Interviewer: How does an antibody grip a site where exposed hydrophobic side chains lie among charged ones? The target is a DUF4242 domain-containing protein from Pseudomonadota.

Target sequence: MKKIFEIPVYNEEVREIVRAGRSHNTLEDSWADMHLIEIRAHTAGEAMEICRRKHPEKMGFVLGDAAESVA

Starting Fv: VH: QVQLQQSGPRLVRPSQTLSLTCAISGDSITSRRYAWSWIRQSPSRGLEWLGRTLYMRTWIDDYAVSVKSRITVNPDTSRNQFTLQLNSVTPEDTALYYCARINVIPSSSLEGQYYWGQGTLVTVSS VL: QSALTQPASVSGSPGQSITISCTGTSSDVGKLKYVSWYQQHPDKAPKVLLYEVSKRPSGVSSRFSGSKSGNTASLTISGLQAEDQADYHCSSKANSLYLVFGGGTKLTVL

A model of the two together, with the target as the first chain:
């Protein structure tokens, strides 16, 4: 049974560039600030795996812990 | 019901530190959905965002360029509150100070229930 | 000088519709992605009317609506009432990190 997980995500490279008054070459400036990403998954571990695939840490993304959403 | 209750002195002398506290009820300061912010209002500058803190794996702070060298926003998880410290004040820092809870992006399950404290008029004068 | 420009004042008669504009004046705020509108009565804290351009929180009258075209966001108040007399502020995220506010608009209901 799938659940909805919330994962906070931002991009540290974008954040550094935006704080310096510039724009990142390929990513929107909005990634300087936290986004709360919703992932449908069976477990928190699965949600984290899906989120990492879409927001790779090697591309500068910083992910927090998954938490089950209480609607 | 979420409420933000402000406290702190209303008169501060030039060169001193302005210190205000915002106590949170009905929500947790470690809620990952919100930024805990300070905003001030004066006749000459209108509404002016000063800065914020928010919790993820650690506390993330951002401050307006105009005050960046003088400002600190400190969370206090044990008391569920956050403070504003503004150093080296001048009469130009005289303003009505608000704390506020502001949604992070995007907000999928919480609508724009932005909560503001009651406001604290701080006068900086000899 | 504010990065968001609002008219200093607008006026209208009960029952009319009025529109208040909020225009980005620099390239880093000109896109107006996350515009909010606030109503502020004298001696009170601002109250959010709209967020994310046009979304209305629970408890806010449907007489308040918002839109955006290019670098200008608009707040429209239909069926103007005496209690709508207040200051109105727009805000947006400059470069999506820092909040900026417009200079505010005083609405007078005649």
């Amino acid at each position: 049974m799938k659940k909805i997980f919330e994962i906070p995500v931002y991009n540290e490279e974008v954040r550094e560039i935006v704080r310096a008054g510039r724009s990142h070459n390929t990513l929107e400036d909005s990634w300087a600030d936290m986004h709360l990403i919703e992932i449908r998954a069976h477990t928190a571990g699965e949600a984290m795996e899906i989120c990492r695939r879409k927001h790779p840490e090697k591309m500068g993304f910083v992910l927090g812990d998954a938490a089950e959403s209480v609607a | 019901q979420v409420q933000l209750q402000q406290s702190g002195p209303r008169l501060v002398r030039p060169s001193q530190t302005l210190s205000l506290t915002c106590a949170i009820s009905g929500d947790s300061i470690t809620s990952r959905r919100y930024a805990w912010s300070w905003i001030r209002q004066s006749p000459s500058r209108g509404l002016e965002w000063l800065g914020r803190t928010l919790y993820m794996r650690t506390w993330i702070d951002d401050y307006a360029v105009s005050v960046k060298s003088r400002i600190t926003v400190n969370p206090d998880t044990s008391r569920n509150q956050f403070t504003l410290q503004l150093n080296s004040v001048t009469p130009e820092d005289t303003a009505l100070y608000y704390c506020a809870r502001i949604n992070v992006i995007p907000s999928s399950s919480l609508e724009g229930q932005y909560y503001w404290g009651q406001g604290t008029l701080v006068t900086v004068s000899s | 000088q504010s990065a968001l420009t609002q008219p200093a004042s607008v006026s209208g008669s009960p029952g009319q519709s009025i529109t208040i504009s909020c225009t980005g004046t620099s390239s880093d705020v000109g896109k107006l992605k996350y515009v909010s509108w606030y109503q502020q009565h004298p001696d009170k804290a601002p109250k959010v009317l709209l967020y994310e351009v046009s979304k209305r929180p629970s408890g806010v009258s449907s007489r308040f609506s918002g839109s955006k075209s290019g670098n200008t966001a608009s707040l429209t108040i239909s069926g103007l009432q005496a209690e709508d007399q207040a200051d109105y502020h727009c805000s947006s995220k400059a470069n999506s990190l820092y909040l900026v506010f417009g200079g505010g608009t005083k609405l007078t209901v005649l």

Designer: It has to cover the patch around target Pro8, Tyr10, Met34 and Leu36 while accommodating nearby acids and arginines. Every structure and outcome here is computed, not measured. HC and LC mark the antibody's heavy and light chains, and unlabelled residues are the target's. Numbering is sequential along each chain.

Interviewer: What comes of the first trial, LC S96G with LC L97F?

Designer: The modelled interface improves, making this the working design. In CDR-L3, LC Phe97 keeps leucine's contacts with Ala32 and Asp33 but lies against Arg19 instead of Val18. LC Gly96 only grazes Asp29, where serine rested. Glycine may make room for the ring, though neither mutation is isolated.

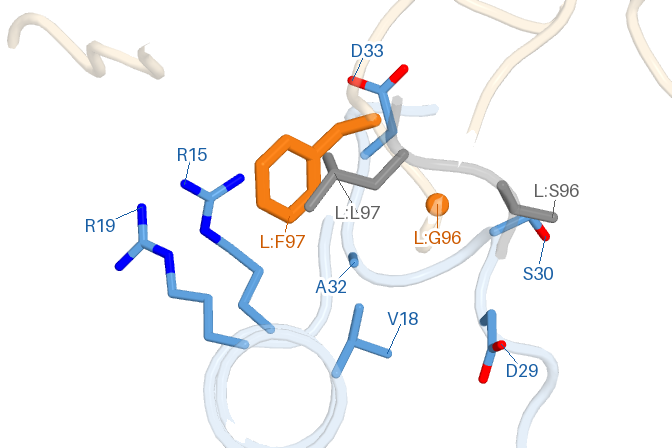
LC L97F and LC S96G near Val18, Arg19, Asp29 and Asp33, with old side chains gray, new ones orange and target residues blue. Only one of the repeated predictions is pictured each time, with dashes for its possible hydrogen bonds; some don't hold up in repeat predictions, and the text doesn't count them.

Interviewer: And HC R32K and I105F, with LC K93S and F97G?

Designer: That set is predicted to be severely damaging. The pose shifts, and both LC Lys93 and HC Arg52 lose their salt bridges to Asp33. HC Phe105 lacks isoleucine's backbone hydrogen bonds, HC Lys32 loses the bond to Asp65, and LC Gly97 gives up the ring's packing.

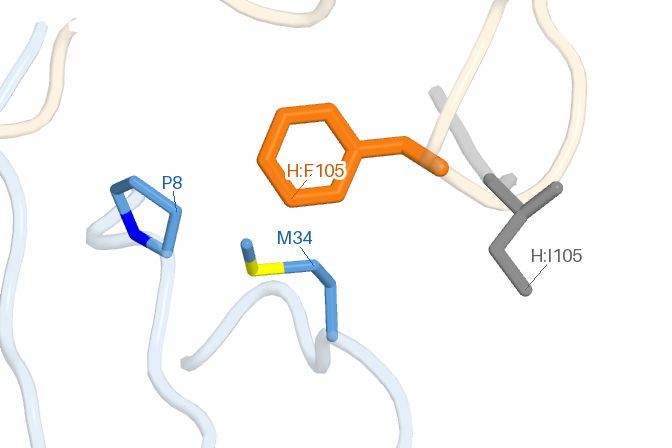
HC I105F beside Pro8 and Met34, with the old binder laid onto the new pose.

Interviewer: What about HC R57F and P106Y, plus LC G96Y?

Designer: The modelled interface deteriorates. Both tyrosines reach Ser30, but HC Phe57 cannot make arginine's hydrogen bond to the Leu63 backbone, and HC Ile105 loses its bond to Met34. The added packing may not repay those losses.

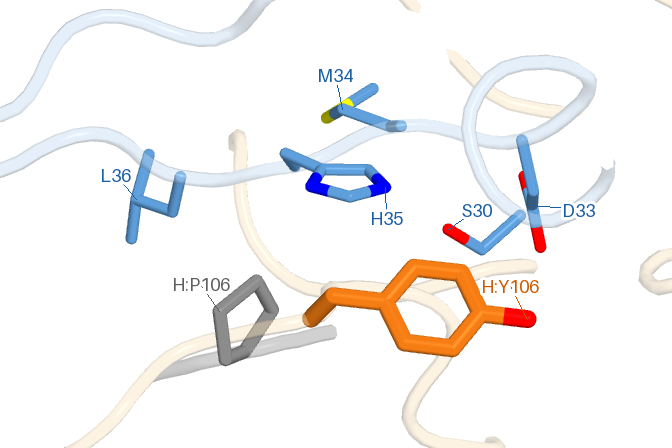
HC P106Y near Ser30, His35 and Leu36.

Interviewer: How do HC M56F and LC K33N fare?

Designer: They are predicted to be tolerated, without gain, so neither is kept. In CDR-H2, HC Phe56 covers the same surface as methionine, including Pro8, Tyr10 and Met34. LC Asn33 drops a salt bridge to Glu28, which appears dispensable.

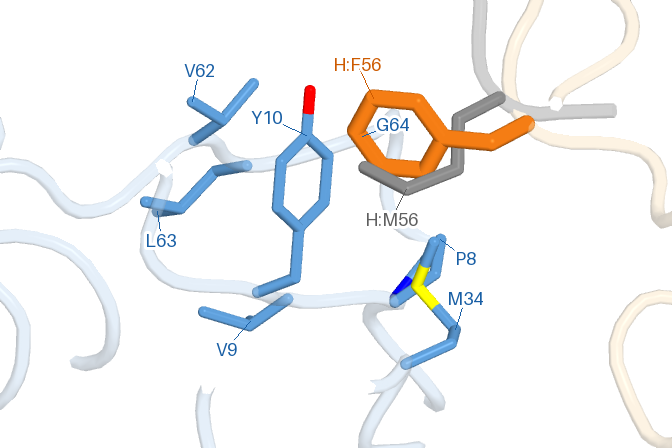
HC M56F among Pro8, Tyr10, Met34 and Val62.

Interviewer: Next, HC R33L with HC I105V?

Designer: This pair is predicted to be advantageous and is carried forward. HC Leu33, in CDR-H1, trades a salt bridge with Glu6 for contact with Pro8, still touching Leu36. HC Val105, in CDR-H3, gives up backbone hydrogen bonds and settles against Met34 and Leu36. Together they suggest that this patch prefers nonpolar cover.

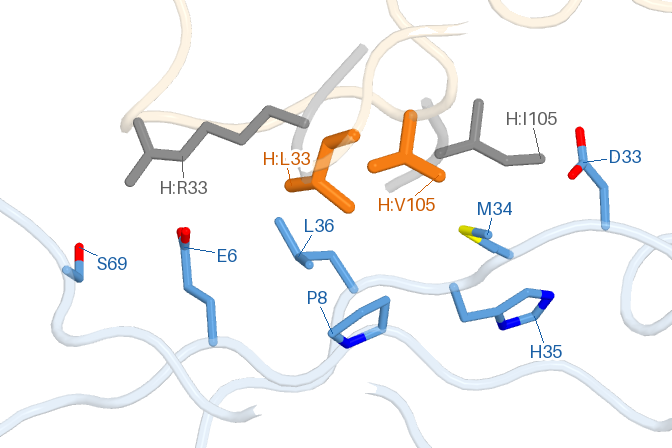
HC I105V and HC R33L around Glu6, Pro8, Met34 and Leu36.

Interviewer: What follows from HC L33S and V105L, with LC K93I and G96H?

Designer: The modelled interface deteriorates sharply. In a shifted pose, HC Ser33 leaves Leu36, HC Leu105 moves toward Ser30 and Asp33, and LC Ile93 cannot pair with Asp33. A new hydrogen bond from LC His96 to the Arg19 backbone apparently cannot compensate.

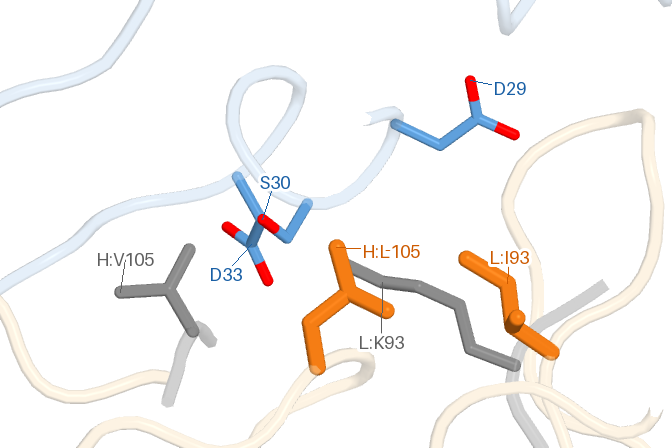
HC V105L and LC K93I near Asp29, Ser30 and Asp33, with the old binder superposed on the new pose.

Interviewer: And HC T58R and I60L, with LC L32G?

Designer: The modelled interface improves, and all three join the working design. Where threonine had no lasting contact, HC Arg58 forms a salt bridge with Glu12, despite the nearby positive charge of Arg15. HC Leu60 keeps Tyr10 and adds Arg15. LC position 32 stays off the target, so the CDR-H2 pair seems the likelier cause.

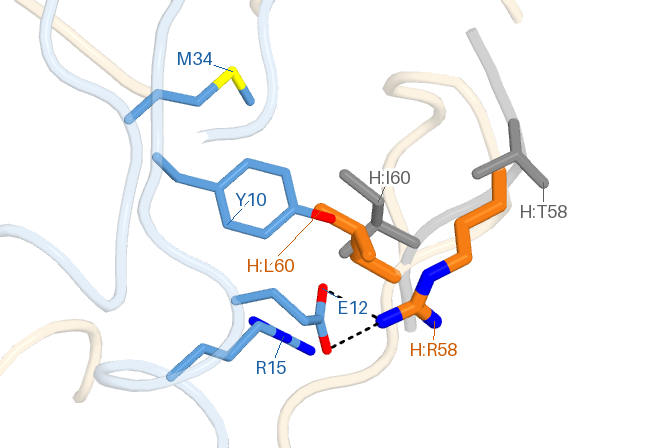
HC I60L and HC T58R beside Tyr10, Glu12 and Arg15.

Interviewer: What of HC M56F and E111K, with LC K31G?

Designer: The modelled interface holds level, and the working design stands. HC Phe56 matches methionine's contacts, while the other two positions engage nothing steadily before or after.

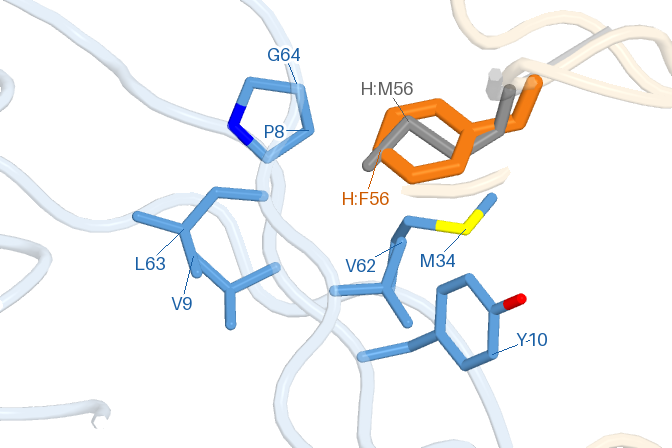
HC M56F facing Pro8, Tyr10, Met34 and Leu63.

Interviewer: How about HC R32K with HC L60F?

Designer: These are predicted to be highly damaging. HC Lys32 swaps a hydrogen bond to the Asp65 backbone for a salt bridge, while HC Arg57 loses its own bridge to that residue. HC Phe60 touches Tyr10 and Arg15, as leucine does. The contacts don't readily explain so large a drop.

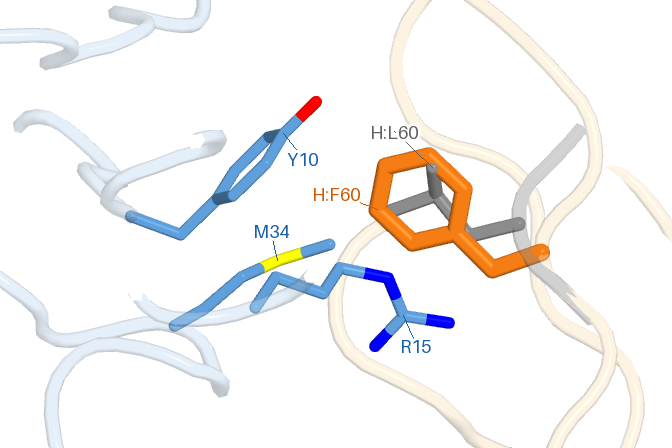
HC L60F near Tyr10, Arg15 and Met34.

Interviewer: What do HC M56F and LC K33N do in the current working design?

Designer: They leave the modelled interface about as good as before and are not adopted. The ring adds Val62, but HC Arg57 lets go of Gly64 and Asp65. LC Lys33 now has no stable contact to lose.

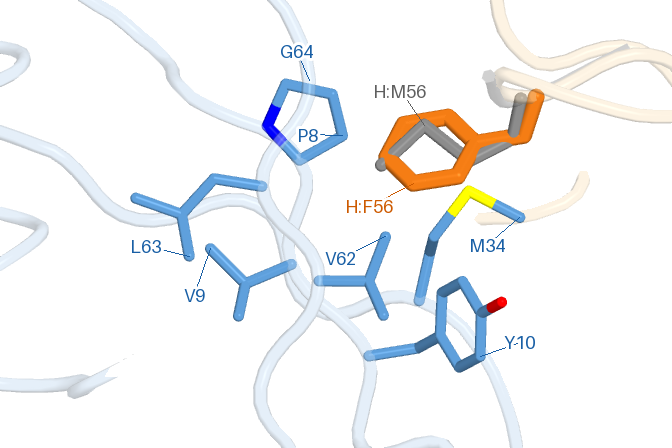
HC M56F beside Tyr10, Val62, Leu63 and Gly64.

Interviewer: And HC Y34A with HC M56F?

Designer: The pair is predicted to be tolerated, with no benefit to carry forward. HC Phe56 again reaches Val62, and neither tyrosine nor alanine at HC position 34 holds the target.

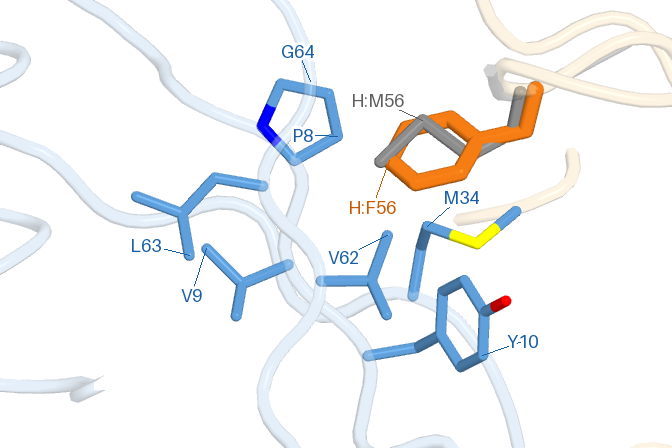
HC M56F near Pro8, Met34 and Val62.

Interviewer: What happens with HC L33Y and R52N, plus LC K93Y?

Designer: The modelled interface deteriorates greatly. HC Asn52 and LC Tyr93 both abandon Asp33, stripping that carboxylate of its positive partners, a plausible cause. HC Tyr33 gains a hydrogen bond to Glu6 but loses leucine's contacts with Pro8 and Met34.

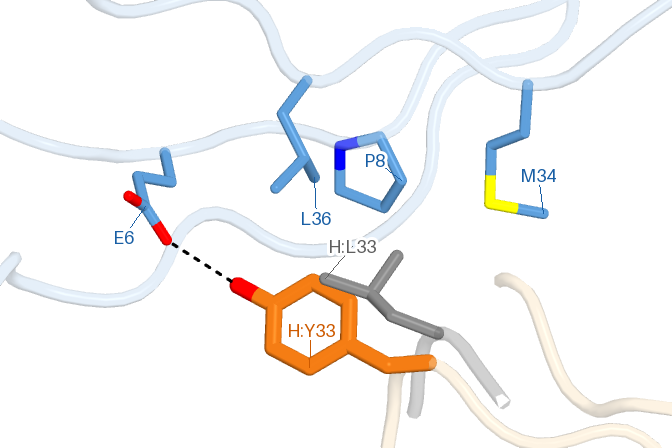
HC L33Y among Glu6, Pro8, Met34 and Leu36.

Interviewer: And the trial with HC L33R and V105I, and LC Y98V?

Designer: It is predicted to be damaging. HC Arg33 regains Glu6 at the expense of Pro8 and Met34, and HC Ile105 touches His35 instead of Met34 and Leu36. That supports nonpolar cover of the patch, although LC Val98 also loses a faint contact with Val18.

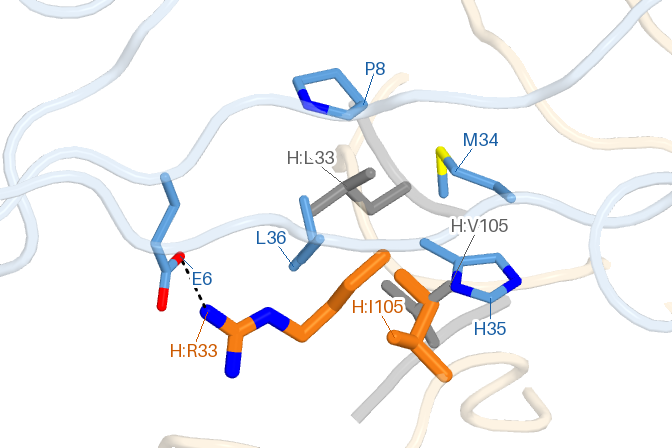
HC L33R and HC V105I near Glu6, Met34, His35 and Leu36.

Interviewer: What about HC Y34A, M56F, L110S and E111K together?

Designer: The modelled interface improves, and this becomes the working design. HC Phe56 adds Val62, HC Lys111 brushes Ala71, and HC positions 34 and 110 remain out of contact. The unchanged HC Ser108 now meets Ser69 and hydrogen-bonds to the Val70 backbone, suggesting that CDR-H3 resettles. Only HC L110S is absent from the earlier neutral trials, but the gain may need the combination.

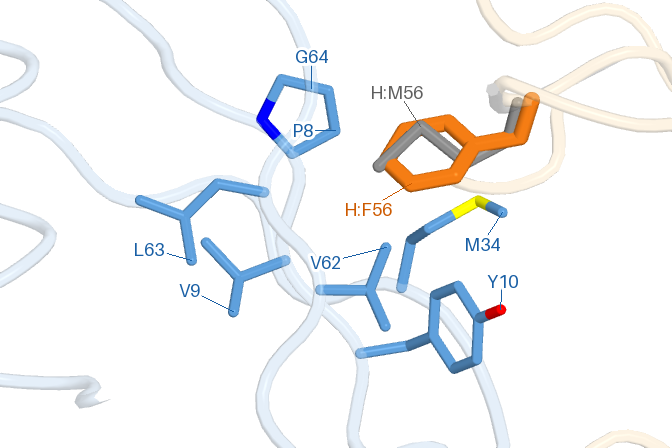
HC M56F with Pro8, Tyr10, Met34 and Val62 around it.

Interviewer: How do HC R32M, F56I, R57I and S107V turn out?

Designer: They are predicted to be very damaging. HC Met32 cannot reproduce arginine's hydrogen bonds to the Glu6 and Asp65 backbones, nor HC Ile57 the one to Leu63. The smaller HC Ile56 no longer reaches Val62 through Gly64, and HC Val107 loses serine's glancing contacts. The blame could be shared.

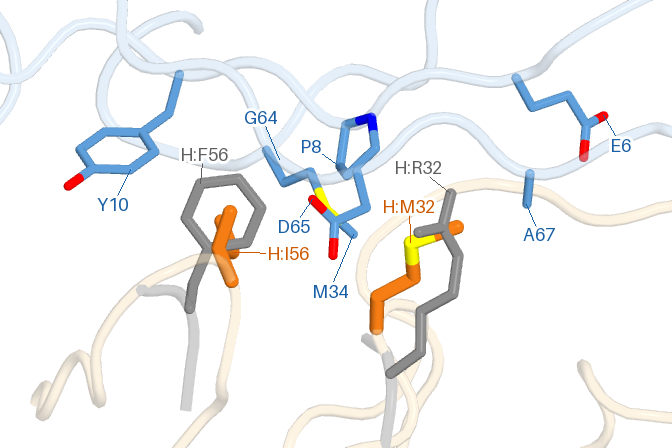
HC F56I and HC R32M near Glu6, Pro8, Tyr10 and Asp65.

Interviewer: And HC L60F, V105T and S108T, with LC Y98F?

Designer: Here the modelled interface deteriorates steeply. HC Thr108 keeps hydrogen bonds to Glu6 and Ser69 but loses Val70, and LC Phe98 loses light contact with Val18 and Arg19. HC Phe60 and HC Thr105 keep their neighbours, while HC Asp61 loses its backbone bond to Arg15. Both trials containing HC L60F fare badly, so the ring may be too bulky, though it never appears alone.

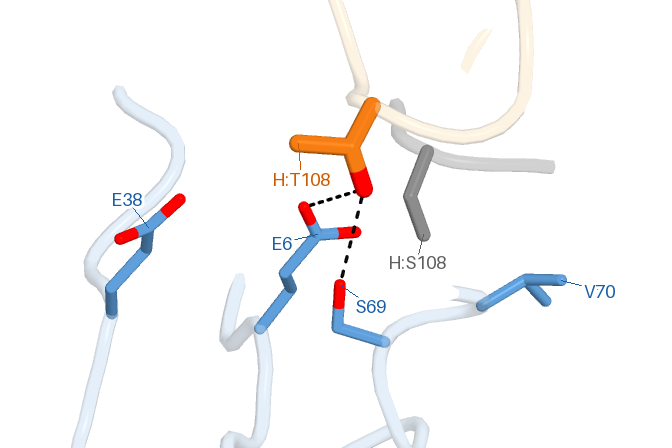
HC S108T beside Glu6, Glu38, Ser69 and Val70.

Interviewer: Which design comes out best overall?

Designer: The one carrying HC R33L, Y34A, M56F, T58R, I60L, I105V, L110S and E111K, with LC L32G, S96G and L97F. Its interface is confidently predicted and, as modelled, far better than the starting one.

Its sequence: VH: QVQLQQSGPRLVRPSQTLSLTCAISGDSITSRLAAWSWIRQSPSRGLEWLGRTLYFRRWLDDYAVSVKSRITVNPDTSRNQFTLQLNSVTPEDTALYYCARINVVPSSSSKGQYYWGQGTLVTVSS VL: QSALTQPASVSGSPGQSITISCTGTSSDVGKGKYVSWYQQHPDKAPKVLLYEVSKRPSGVSSRFSGSKSGNTASLTISGLQAEDQADYHCSSKANGFYLVFGGGTKLTVL

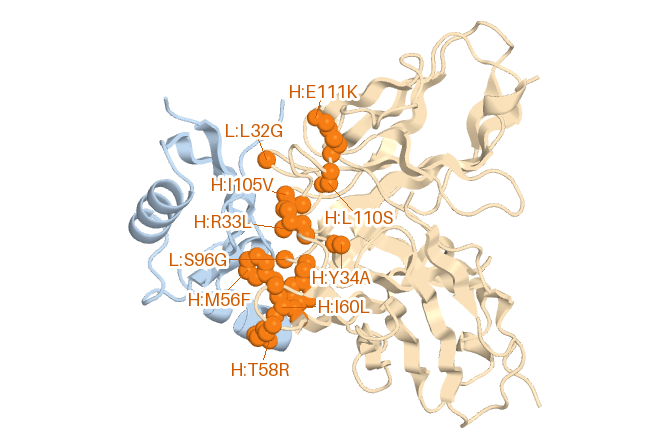
The whole final complex, with the target pale blue, the binder pale orange and side chains that differ from the start as orange spheres.

Interviewer: So what does this target want from a binder?

Designer: The predictions favor nonpolar cover over Pro8, Tyr10, Met34 and Leu36: leucine at HC positions 33, 54 and 60, valine at HC 104 and 105, and phenylalanine or methionine at HC 56. LC Phe97 extends that cover to Val18 and Arg19.

Around it, they favor matched charges: HC Arg52 and LC Lys93 for Asp33, HC Arg58 for Glu12, and HC Asp62 for Arg15 and Arg19. HC Arg32, HC Arg57 and the small HC Ser108 supply hydrogen bonds to the target's backbone.

They argue against removing Asp33's partners, replacing HC Arg32 or HC Arg57, putting polar residues at HC 33, or enlarging HC 60 or 105. Because the mutations come in groups, each of these preferences remains an inference.